# Substitutions in a nanobody against methylated-DNA--protein-cysteine methyltransferase

The target was methylated-DNA--protein-cysteine methyltransferase: MYYAIFESPIGPILLAGDEEGLKYVNFMKGKKKIEVPDSWVENEEFFREASRQLEAYFAGELKSFDVKLAPEGTEFQKSVWNALKEIPYGETRTYGEIAKNIGNPKASRAVGLANNRNPIAIIVPCHRVIGANGKLTGYASGLDIKEFLLKLEGSC

The starting nanobody, numbered sequentially along its chain, was: QVQLQESGGGLVQAGGSLRLSCATSTHISDLSAVAWFRQAPGKEREFVAVLYIVTDTTDYANSVKNRFTISRDNAKNTVYLQMNSLKPEDTAVYYCAAGTGPYTAKKARGIDNWGQGTQVTVSS

Predicted starting complex, target first:
Amino acid sequence: MYYAIFESPIGPILLAGDEEGLKYVNFMKGKKKIEVPDSWVENEEFFREASRQLEAYFAGELKSFDVKLAPEGTEFQKSVWNALKEIPYGETRTYGEIAKNIGNPKASRAVGLANNRNPIAIIVPCHRVIGANGKLTGYASGLDIKEFLLKLEGSC
Amino acid sequence: QVQLQESGGGLVQAGGSLRLSCATSTHISDLSAVAWFRQAPGKEREFVAVLYIVTDTTDYANSVKNRFTISRDNAKNTVYLQMNSLKPEDTAVYYCAAGTGPYTAKKARGIDNWGQGTQVTVSS
């Protein structure tokens, strides 16, 4: 496993992955903070393209990512995360809308749990999912980050 | 553009304390980060401390860790650097910088918004 620290305008972001693809984009904050294992090898060059795209995203210049992803999870989690990737920049969806999209319209709570377990922040846009009443709810790295990302995208 | 004004520098004996202020022309909540850098004579500007506004997190250079504390007062649009246990090697011009672009608040290259600097001199 390779890793690098991407320095963003709002703080350090851990990038981690291997030849299968990117596995983690982690804000290194709160309960979901990843402690980097000693077995992981720092390699900034491996993440040069992902870092370039993240720089452009934070600059408001990139609206769609093209990065090979390899998140680990259950088949249900992966179905949720794949549905999240289809939410366009500057748009939001409700948890219920995602549940319908994956063919399980009664699974809004389970979708919320899977959304919270997203290992690849920003690129898998879990921040674009909101409550049915339009309120910002549940974000693994904190609601201040969710609000910042939505403002950057022009959706709030 | 964000305008930055440092104050609070001066002469202090080793082991003493100073608090630097950085007044900003805009609300601190509109910034992504505010950082302090310093430059000793004949040296490049070096990172000292950063306050990331959105995440409300801080980071410090190893040389000042546990001695310096960065903080803010939103009502006064001011960021502070509390410097304790000062050493002669802390002698430098101290600059505040604001991160409004997509770039690292820890590297001087790429930062567009600097204050004029305030001199800190620590005598032995």
């Amino acid at each position: 496993m390779y890793y690098a620290i991407f320095e963003s305008p709002i703080g350090p972001i851990l990038l981690a992955g291997d030849e299968e693809g990117l596995k983690y984009v982690n804000f290194m904050k709160g309960k979901k903070k990843i402690e980097v294992p000693d077995s992981w090898v720092e390699n900034e060059e491996f993440f040069r393209e992902a870092s370039r795209q993240l720089e452009a995203y934070f600059a408001g210049e990139l609206k769609s990512f093209d990065v090979k992803l390899a998140p680990e999870g259950t088949e249900f989690q992966k179905s949720v995360w794949n549905a999240l990737k289809e939410i366009p920049y500057g748009e939001t969806r409700t948890y219920g809308e995602i549940a319908k999209n994956i063919g399980n319209p009664k699974a809004s709570r389970a979708v919320g749990l899977a959304n919270n377990r997203n290992p690849i922040a920003i690129i898998v846009p879990c921040h674009r999912v909101i409550g049915a009443n339009g309120k910002l709810t549940g974000y693994a790295s904190g609601l201040d980050i969710k609000e910042f990302l939505l403002k950057l995208e022009g959706s709030c | 553009q964000v305008q930055l004004q440092e104050s609070g520098g001066g002469l202090v004996q080793a082991g003493g304390s100073l608090r630097l202020s950085c007044a900003t022309s805009t609300h601190i909540s509109d910034l992504s980060a505010v950082a302090w850098f310093r430059q000793a004579p004949g040296k490049e500007r070096e990172f000292v401390a950063v306050l990331y506004i959105v995440t409300d997190t801080t980071d410090y250079a190893n040389s000042v860790k546990n001695r310096f504390t960065i903080s803010r007062d939103n009502a006064k649009n001011t960021v502070y650097l509390q410097m304790n246990s000062l050493k002669p090697e802390d002698t430098a011009v101290y600059y505040c910088a604001a991160g409004t672009g997509p770039y690292t608040a820890k590297k001087a290259r790429g930062i567009d918004n600097w204050g004029q600097g305030t001199q800190v001199t620590v005598s032995s």

Every structure and binding change here was predicted by a computational model, and none was measured.

## Tyr52Phe

Applied to the starting design, our first reference, Tyr52Phe was predicted to be about neutral for binding. In the binder's CDR2, Tyr52 had hydrogen-bonded to target Glu7 and rested against Ile10, Gly11 and Pro12. Phenylalanine gave up the bond but kept the packing and added target Pro9, suggesting that the ring mattered more than the hydroxyl here. The reference stayed unchanged.

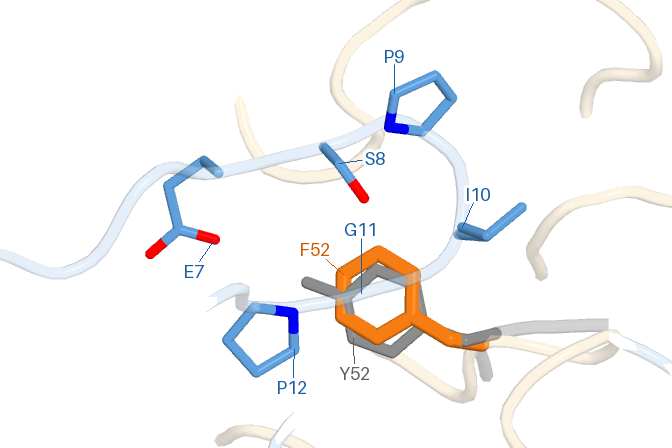
Tyr52Phe, with the old side chain in gray, the new one in orange and target residues Glu7 through Pro12 in blue. Each close-up shows one of several predicted models, with close polar atoms joined by dashes; a bond that most other predictions lack is treated as absent in the text.

## Ser32Thr + Tyr52Gly

With Ser32Thr + Tyr52Gly, the nanobody was expected to bind less readily. Its CDR1 residue Ser32 had touched target Pro9, but this variant could not be placed reliably on the target. Losing the ring at position 52 was a plausible cause, although the two substitutions were not separated.

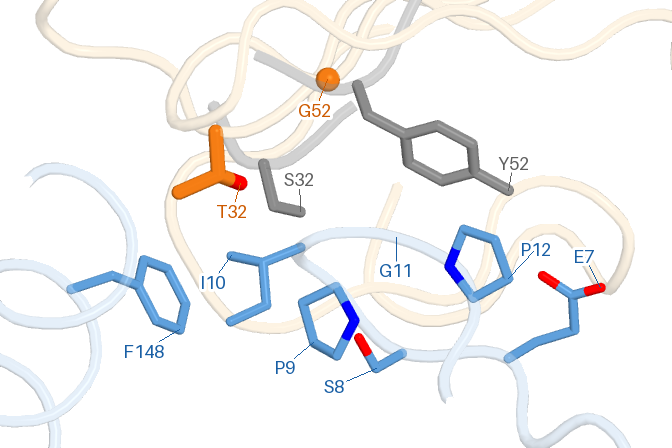
Ser32Thr + Tyr52Gly beside target Glu7 through Pro12 and Phe148.

## Ser32Asn + Tyr52Gly

As I read the prediction, Ser32Asn + Tyr52Gly was a loss for binding. Again, no dependable complex emerged. Two different polar residues at binder position 32 had now fared alike, pointing toward the shared glycine, which had no side chain to lay against target Ile10 through Pro12.

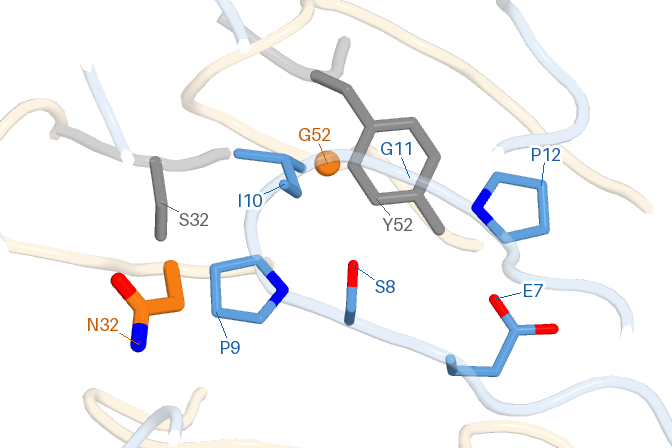
Ser32Asn + Tyr52Gly beside target Glu7 through Pro12.

## Tyr52Pro

With Tyr52Pro, the modelled association seemed to deteriorate. The new contacts were uncertain, but proline probably could not cover the target loop as tyrosine had, and its constrained backbone may have distorted CDR2.

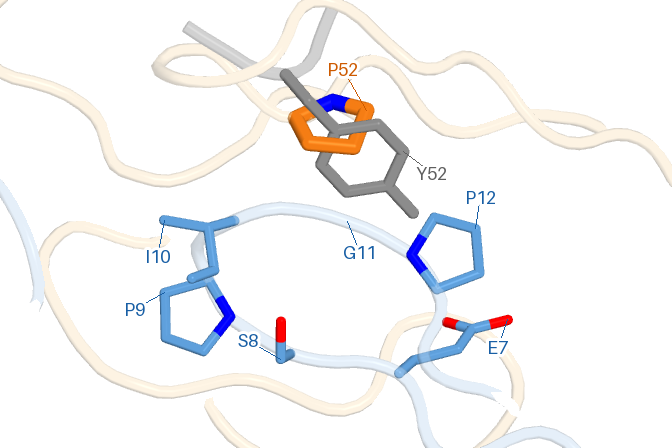
Tyr52Pro with target Glu7 through Pro12.

## Thr55Ile + Thr104Ser

Swapped into the reference, Thr55Ile + Thr104Ser boosted predicted binding. Binder Thr55 had hydrogen-bonded to the backbone of target Ile10. Isoleucine lost that bond, but it kept the packing on target Ile10, Lys29 and Ile145, preserved a backbone hydrogen bond to Lys29, and added Gly11.

In CDR3, Ser104 settled against target Glu7, which threonine had only grazed. Binder Tyr103 gained contact with target Glu55, while binder Tyr52 lost its bond to Glu7. Better packing may have outweighed the lost hydrogen bonds, though neither substitution could claim the gain alone. This variant became the reference.

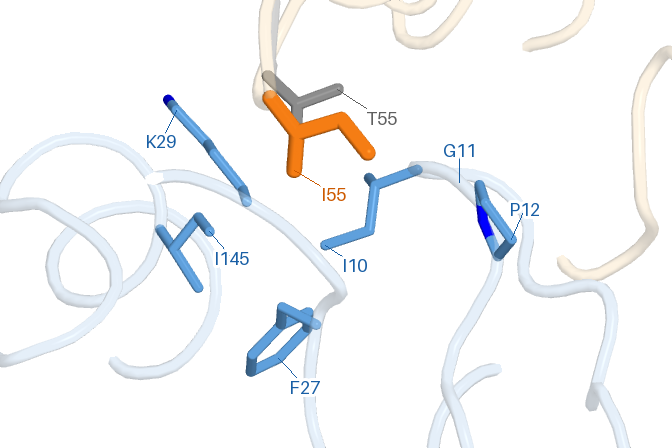
Thr55Ile among target Ile10, Gly11, Pro12, Phe27, Lys29 and Ile145.

## Tyr52Phe + Pro102Gly

Applied to the new reference, Tyr52Phe + Pro102Gly strongly disfavored binding in the model. Binder Tyr52 had lain along target Ile10 through Pro12, and binder Pro102 against target Ala59. Without a trustworthy structure for the variant, the contacts could not explain the drop.

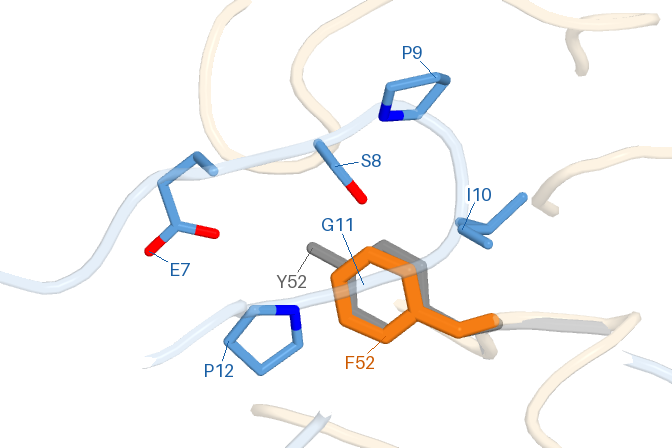
Tyr52Phe near target Glu7 through Pro12, with the variant laid onto the earlier design's pose.

## Tyr52Phe + Thr57Ser

Carrying Tyr52Phe + Thr57Ser, the binder was predicted to engage the target far less readily. Its Thr57 had made no consistent target contact, and the variant's placement was unresolved. Threonine may have helped shape CDR2, or phenylalanine may have suited this reference less than the starting design.

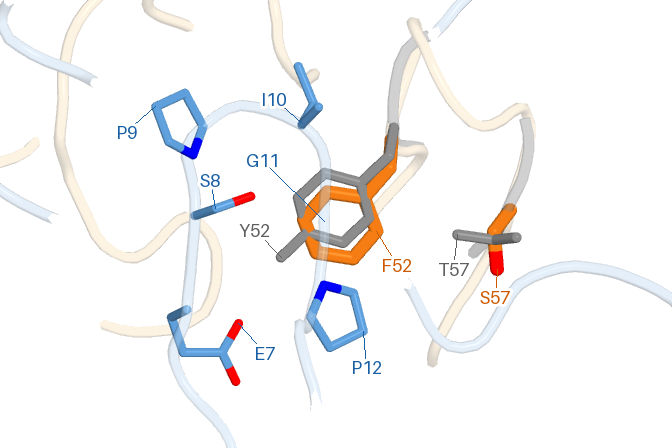
Tyr52Phe + Thr57Ser with target Glu7 through Pro12.

## Tyr52Phe + Ile55Thr

In the model's view, Tyr52Phe + Ile55Thr was a large loss for binding. Phe52 covered target Pro9 through Pro12. The restored Thr55 recovered its bond to the backbone of target Ile10, but the position lost its contacts with Gly11 and Lys29. Binder Tyr103 and Ser104 also came away from target Glu55 and Glu7, respectively, so the cost may have been spread across both binder loops.

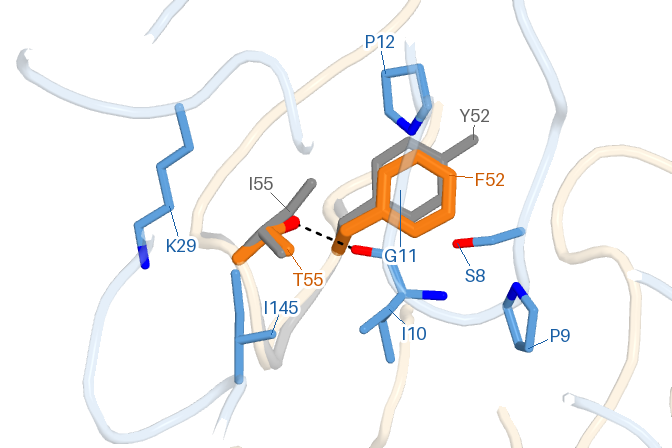
Tyr52Phe + Ile55Thr with target Ser8 through Pro12, Lys29 and Ile145.

## Tyr52Phe + Ser104Thr

With Tyr52Phe + Ser104Thr, the computed association seemed to deteriorate sharply. Binder Ser104 had leaned on target Glu7, and no reliable arrangement showed what threonine did instead. All four pairs containing Tyr52Phe had fared badly on this reference, suggesting that its earlier neutrality depended on the surrounding sequence.

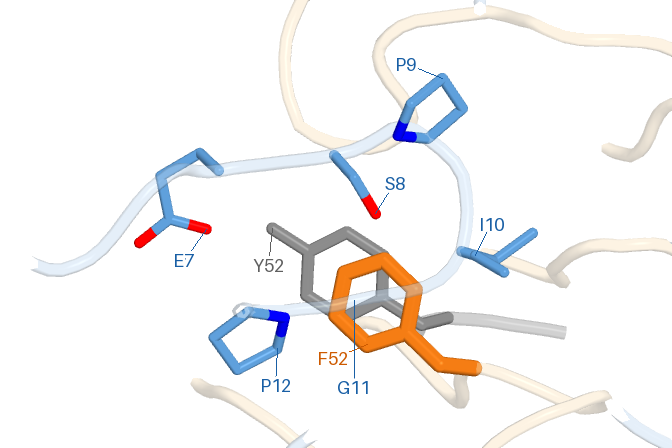
Tyr52Phe alongside target Glu7 through Pro12.

## Ser32Ile + Ile55Thr

Introduced into the reference, Ser32Ile + Ile55Thr strengthened predicted binding. Ser32 had only brushed target Pro9, Ile10 and Phe148, whereas isoleucine packed against Pro9 and Phe148, a natural match for a nonpolar side chain. Thr55 regained its bond to the backbone of target Ile10, this time keeping its Lys29 contacts.

Elsewhere, binder Tyr52 reached target Pro9, and binder Pro102 shifted from target Ala59 to Pro9. Against that, binder Tyr103 and Ser104 lost their packing, and binder Asp59 approached the like charge of target Glu7. I suspected that the hydrophobic contact at position 32 drove the gain, but it was not tested alone. Both substitutions were carried forward.

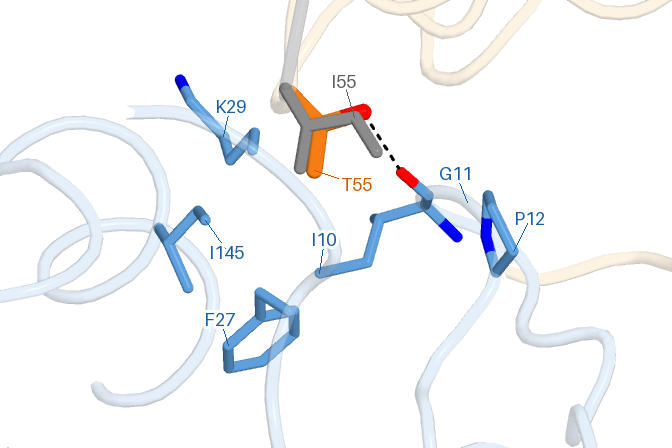
Ile55Thr among target Ile10, Gly11, Pro12, Phe27, Lys29 and Ile145.

## Thr55Arg

Applied to this reference, Thr55Arg was computed to disfavor binding heavily. Threonine had fitted among target Ile10, Lys29 and Ile145, and the variant yielded no convincing complex. Arginine was probably too long for that site, and its positive charge may have been unwelcome beside Lys29.

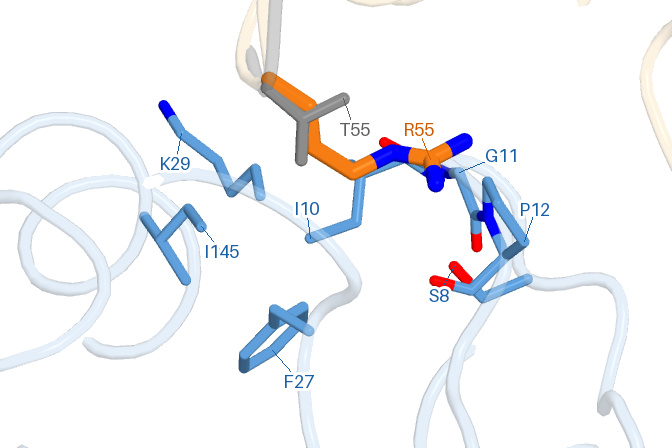
Thr55Arg near target Ile10, Phe27, Lys29 and Ile145, with the variant laid onto the earlier design's pose.

## Tyr52Arg

With Tyr52Arg, the nanobody was expected to bind much less readily. Tyrosine had covered target Pro9 through Pro12, while arginine's contacts could not be established. A flexible, charged side chain was presumably a poor replacement for a ring on that nonpolar stretch.

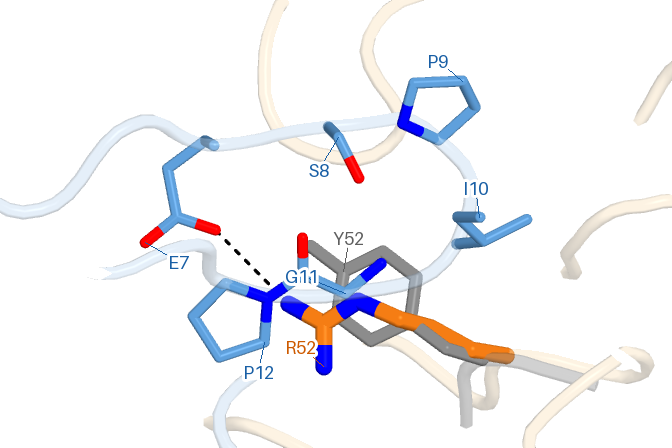
Tyr52Arg with target Glu7 through Pro12.

## Pro102Gly

As I read the model, Pro102Gly was a gain for binding. Proline had pressed against target Pro9, whereas glycine only skimmed Pro9, Phe58 and Ala59. Binder Ile32 also lost contact with target Pro9.

The gains lay farther along CDR3: Tyr103 packed on target Glu55, Ser104 returned to target Glu7, and Arg109 formed a salt bridge with target Glu55. Glycine's backbone freedom may have let the loop settle into these contacts. The same substitution had fared badly alongside Tyr52Phe on an earlier reference, a reminder that a losing pair can hide a useful member. This variant became the reference.

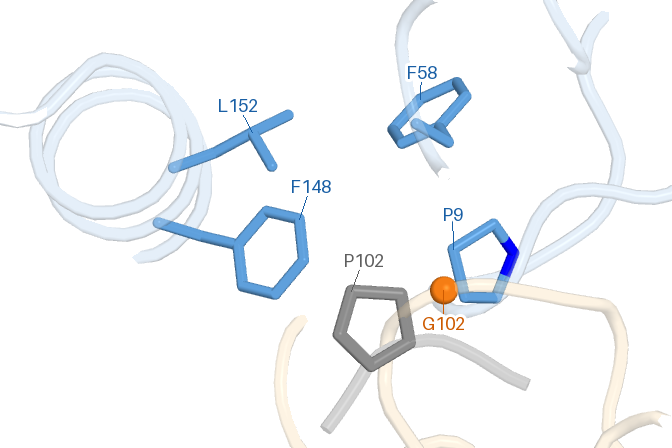
Pro102Gly with target Pro9, Phe58, Phe148 and Leu152.

## Tyr52Thr + Val54Tyr

With Tyr52Thr + Val54Tyr, the predicted association seemed to weaken greatly. Binder Val54 had nestled among target Ile10, Asp144, Ile145 and Phe148, and the variant could not be positioned with confidence. Tyrosine may have crowded that site, while the small threonine at position 52 may have left target Pro9 through Pro12 poorly covered.

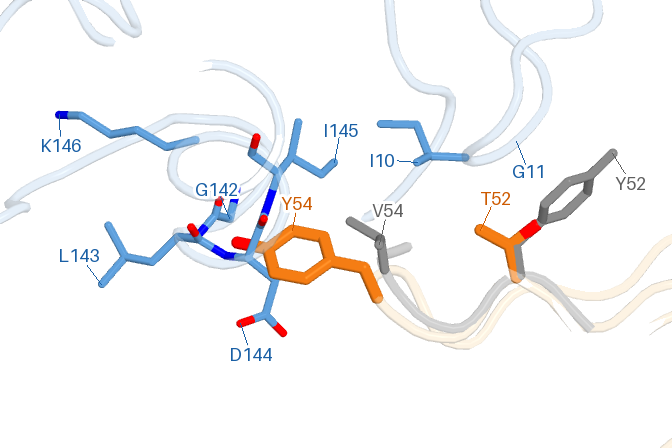
Tyr52Thr + Val54Tyr near target Ile10, Gly11 and Gly142 through Lys146, with the variant laid onto the earlier design's pose.

## Val54Gly + Asp59Leu

Swapped into the reference, Val54Gly + Asp59Leu severely impaired modelled binding. Leucine removed a negative charge near target Glu7, which in principle could have helped. Glycine, however, removed the side chain that had met target Ile10, Ile145 and Phe148. That seemed the likelier cause, although the geometry was uncertain and neither substitution was isolated.

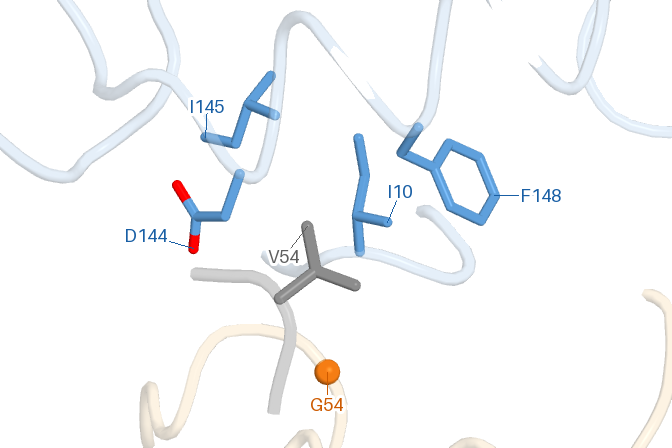
Val54Gly with target Ile10, Asp144, Ile145 and Phe148.

## Thr55Ile + Lys106Leu

Applied to the reference, Thr55Ile + Lys106Leu strongly disfavored predicted binding. Leu106 still touched target Glu7 but could not replace lysine's salt bridge, and binder Ser104 lost its contact there. Ile55 packed on target Ile10, Gly11, Lys29 and Ile145, with neither of the hydrogen bonds Thr55 had made. New contacts from binder Ile32 to target Ile10, and from binder Thr57 to the backbone of target Gly30, did not compensate. Because Ile55 had once been part of an improvement, the lost salt bridge was my main suspect.

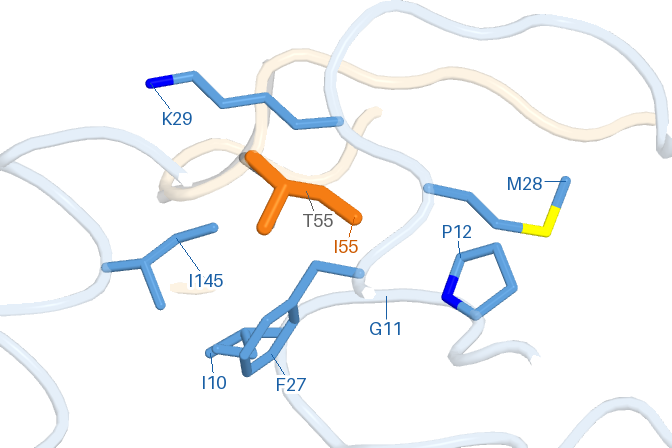
Thr55Ile with target Ile10 through Pro12, Phe27 through Lys29 and Ile145.

## Ser32Ile + Pro102Gly + Thr104Ser

The best design overall carried Ser32Ile + Pro102Gly + Thr104Ser. It was predicted to bind far better than the starting nanobody, with a confidently modelled interface.

Its sequence was: QVQLQESGGGLVQAGGSLRLSCATSTHISDLIAVAWFRQAPGKEREFVAVLYIVTDTTDYANSVKNRFTISRDNAKNTVYLQMNSLKPEDTAVYYCAAGTGGYSAKKARGIDNWGQGTQVTVSS

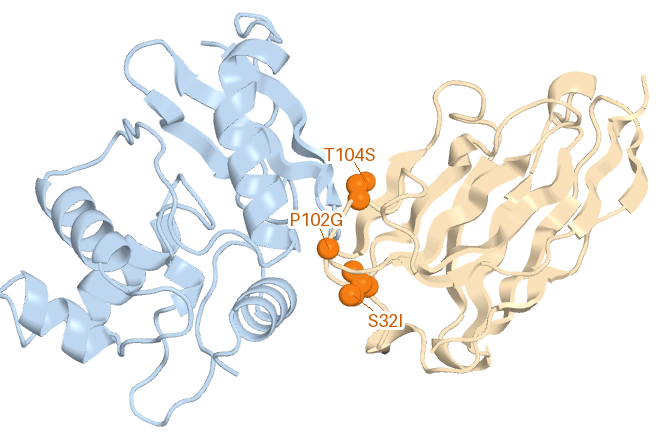
The whole final complex, with the target in pale blue, the binder in pale orange and the side chains that differ from the start as orange spheres.

So what did this target want? In CDR2, the predictions favored an aromatic ring at position 52, most dependably tyrosine, over target Pro9 through Pro12. They favored a compact valine at 54 against target Ile10, Ile145 and Phe148. At 55, threonine supplied a hydrogen bond to the target backbone, although isoleucine served in one setting.

In CDR1, the favored design set hydrophobic Ile32 against target Phe148. In CDR3, it combined flexible Gly102, aromatic Tyr103 and small Ser104 with two positive charges, Lys106 for target Glu7 and Arg109 for target Glu55.

The predictions went against variants that removed the aromatic ring at binder position 52, put glycine or tyrosine at 54, placed arginine at 55 or gave up the charge at 106, though several of those warnings rested on paired substitutions.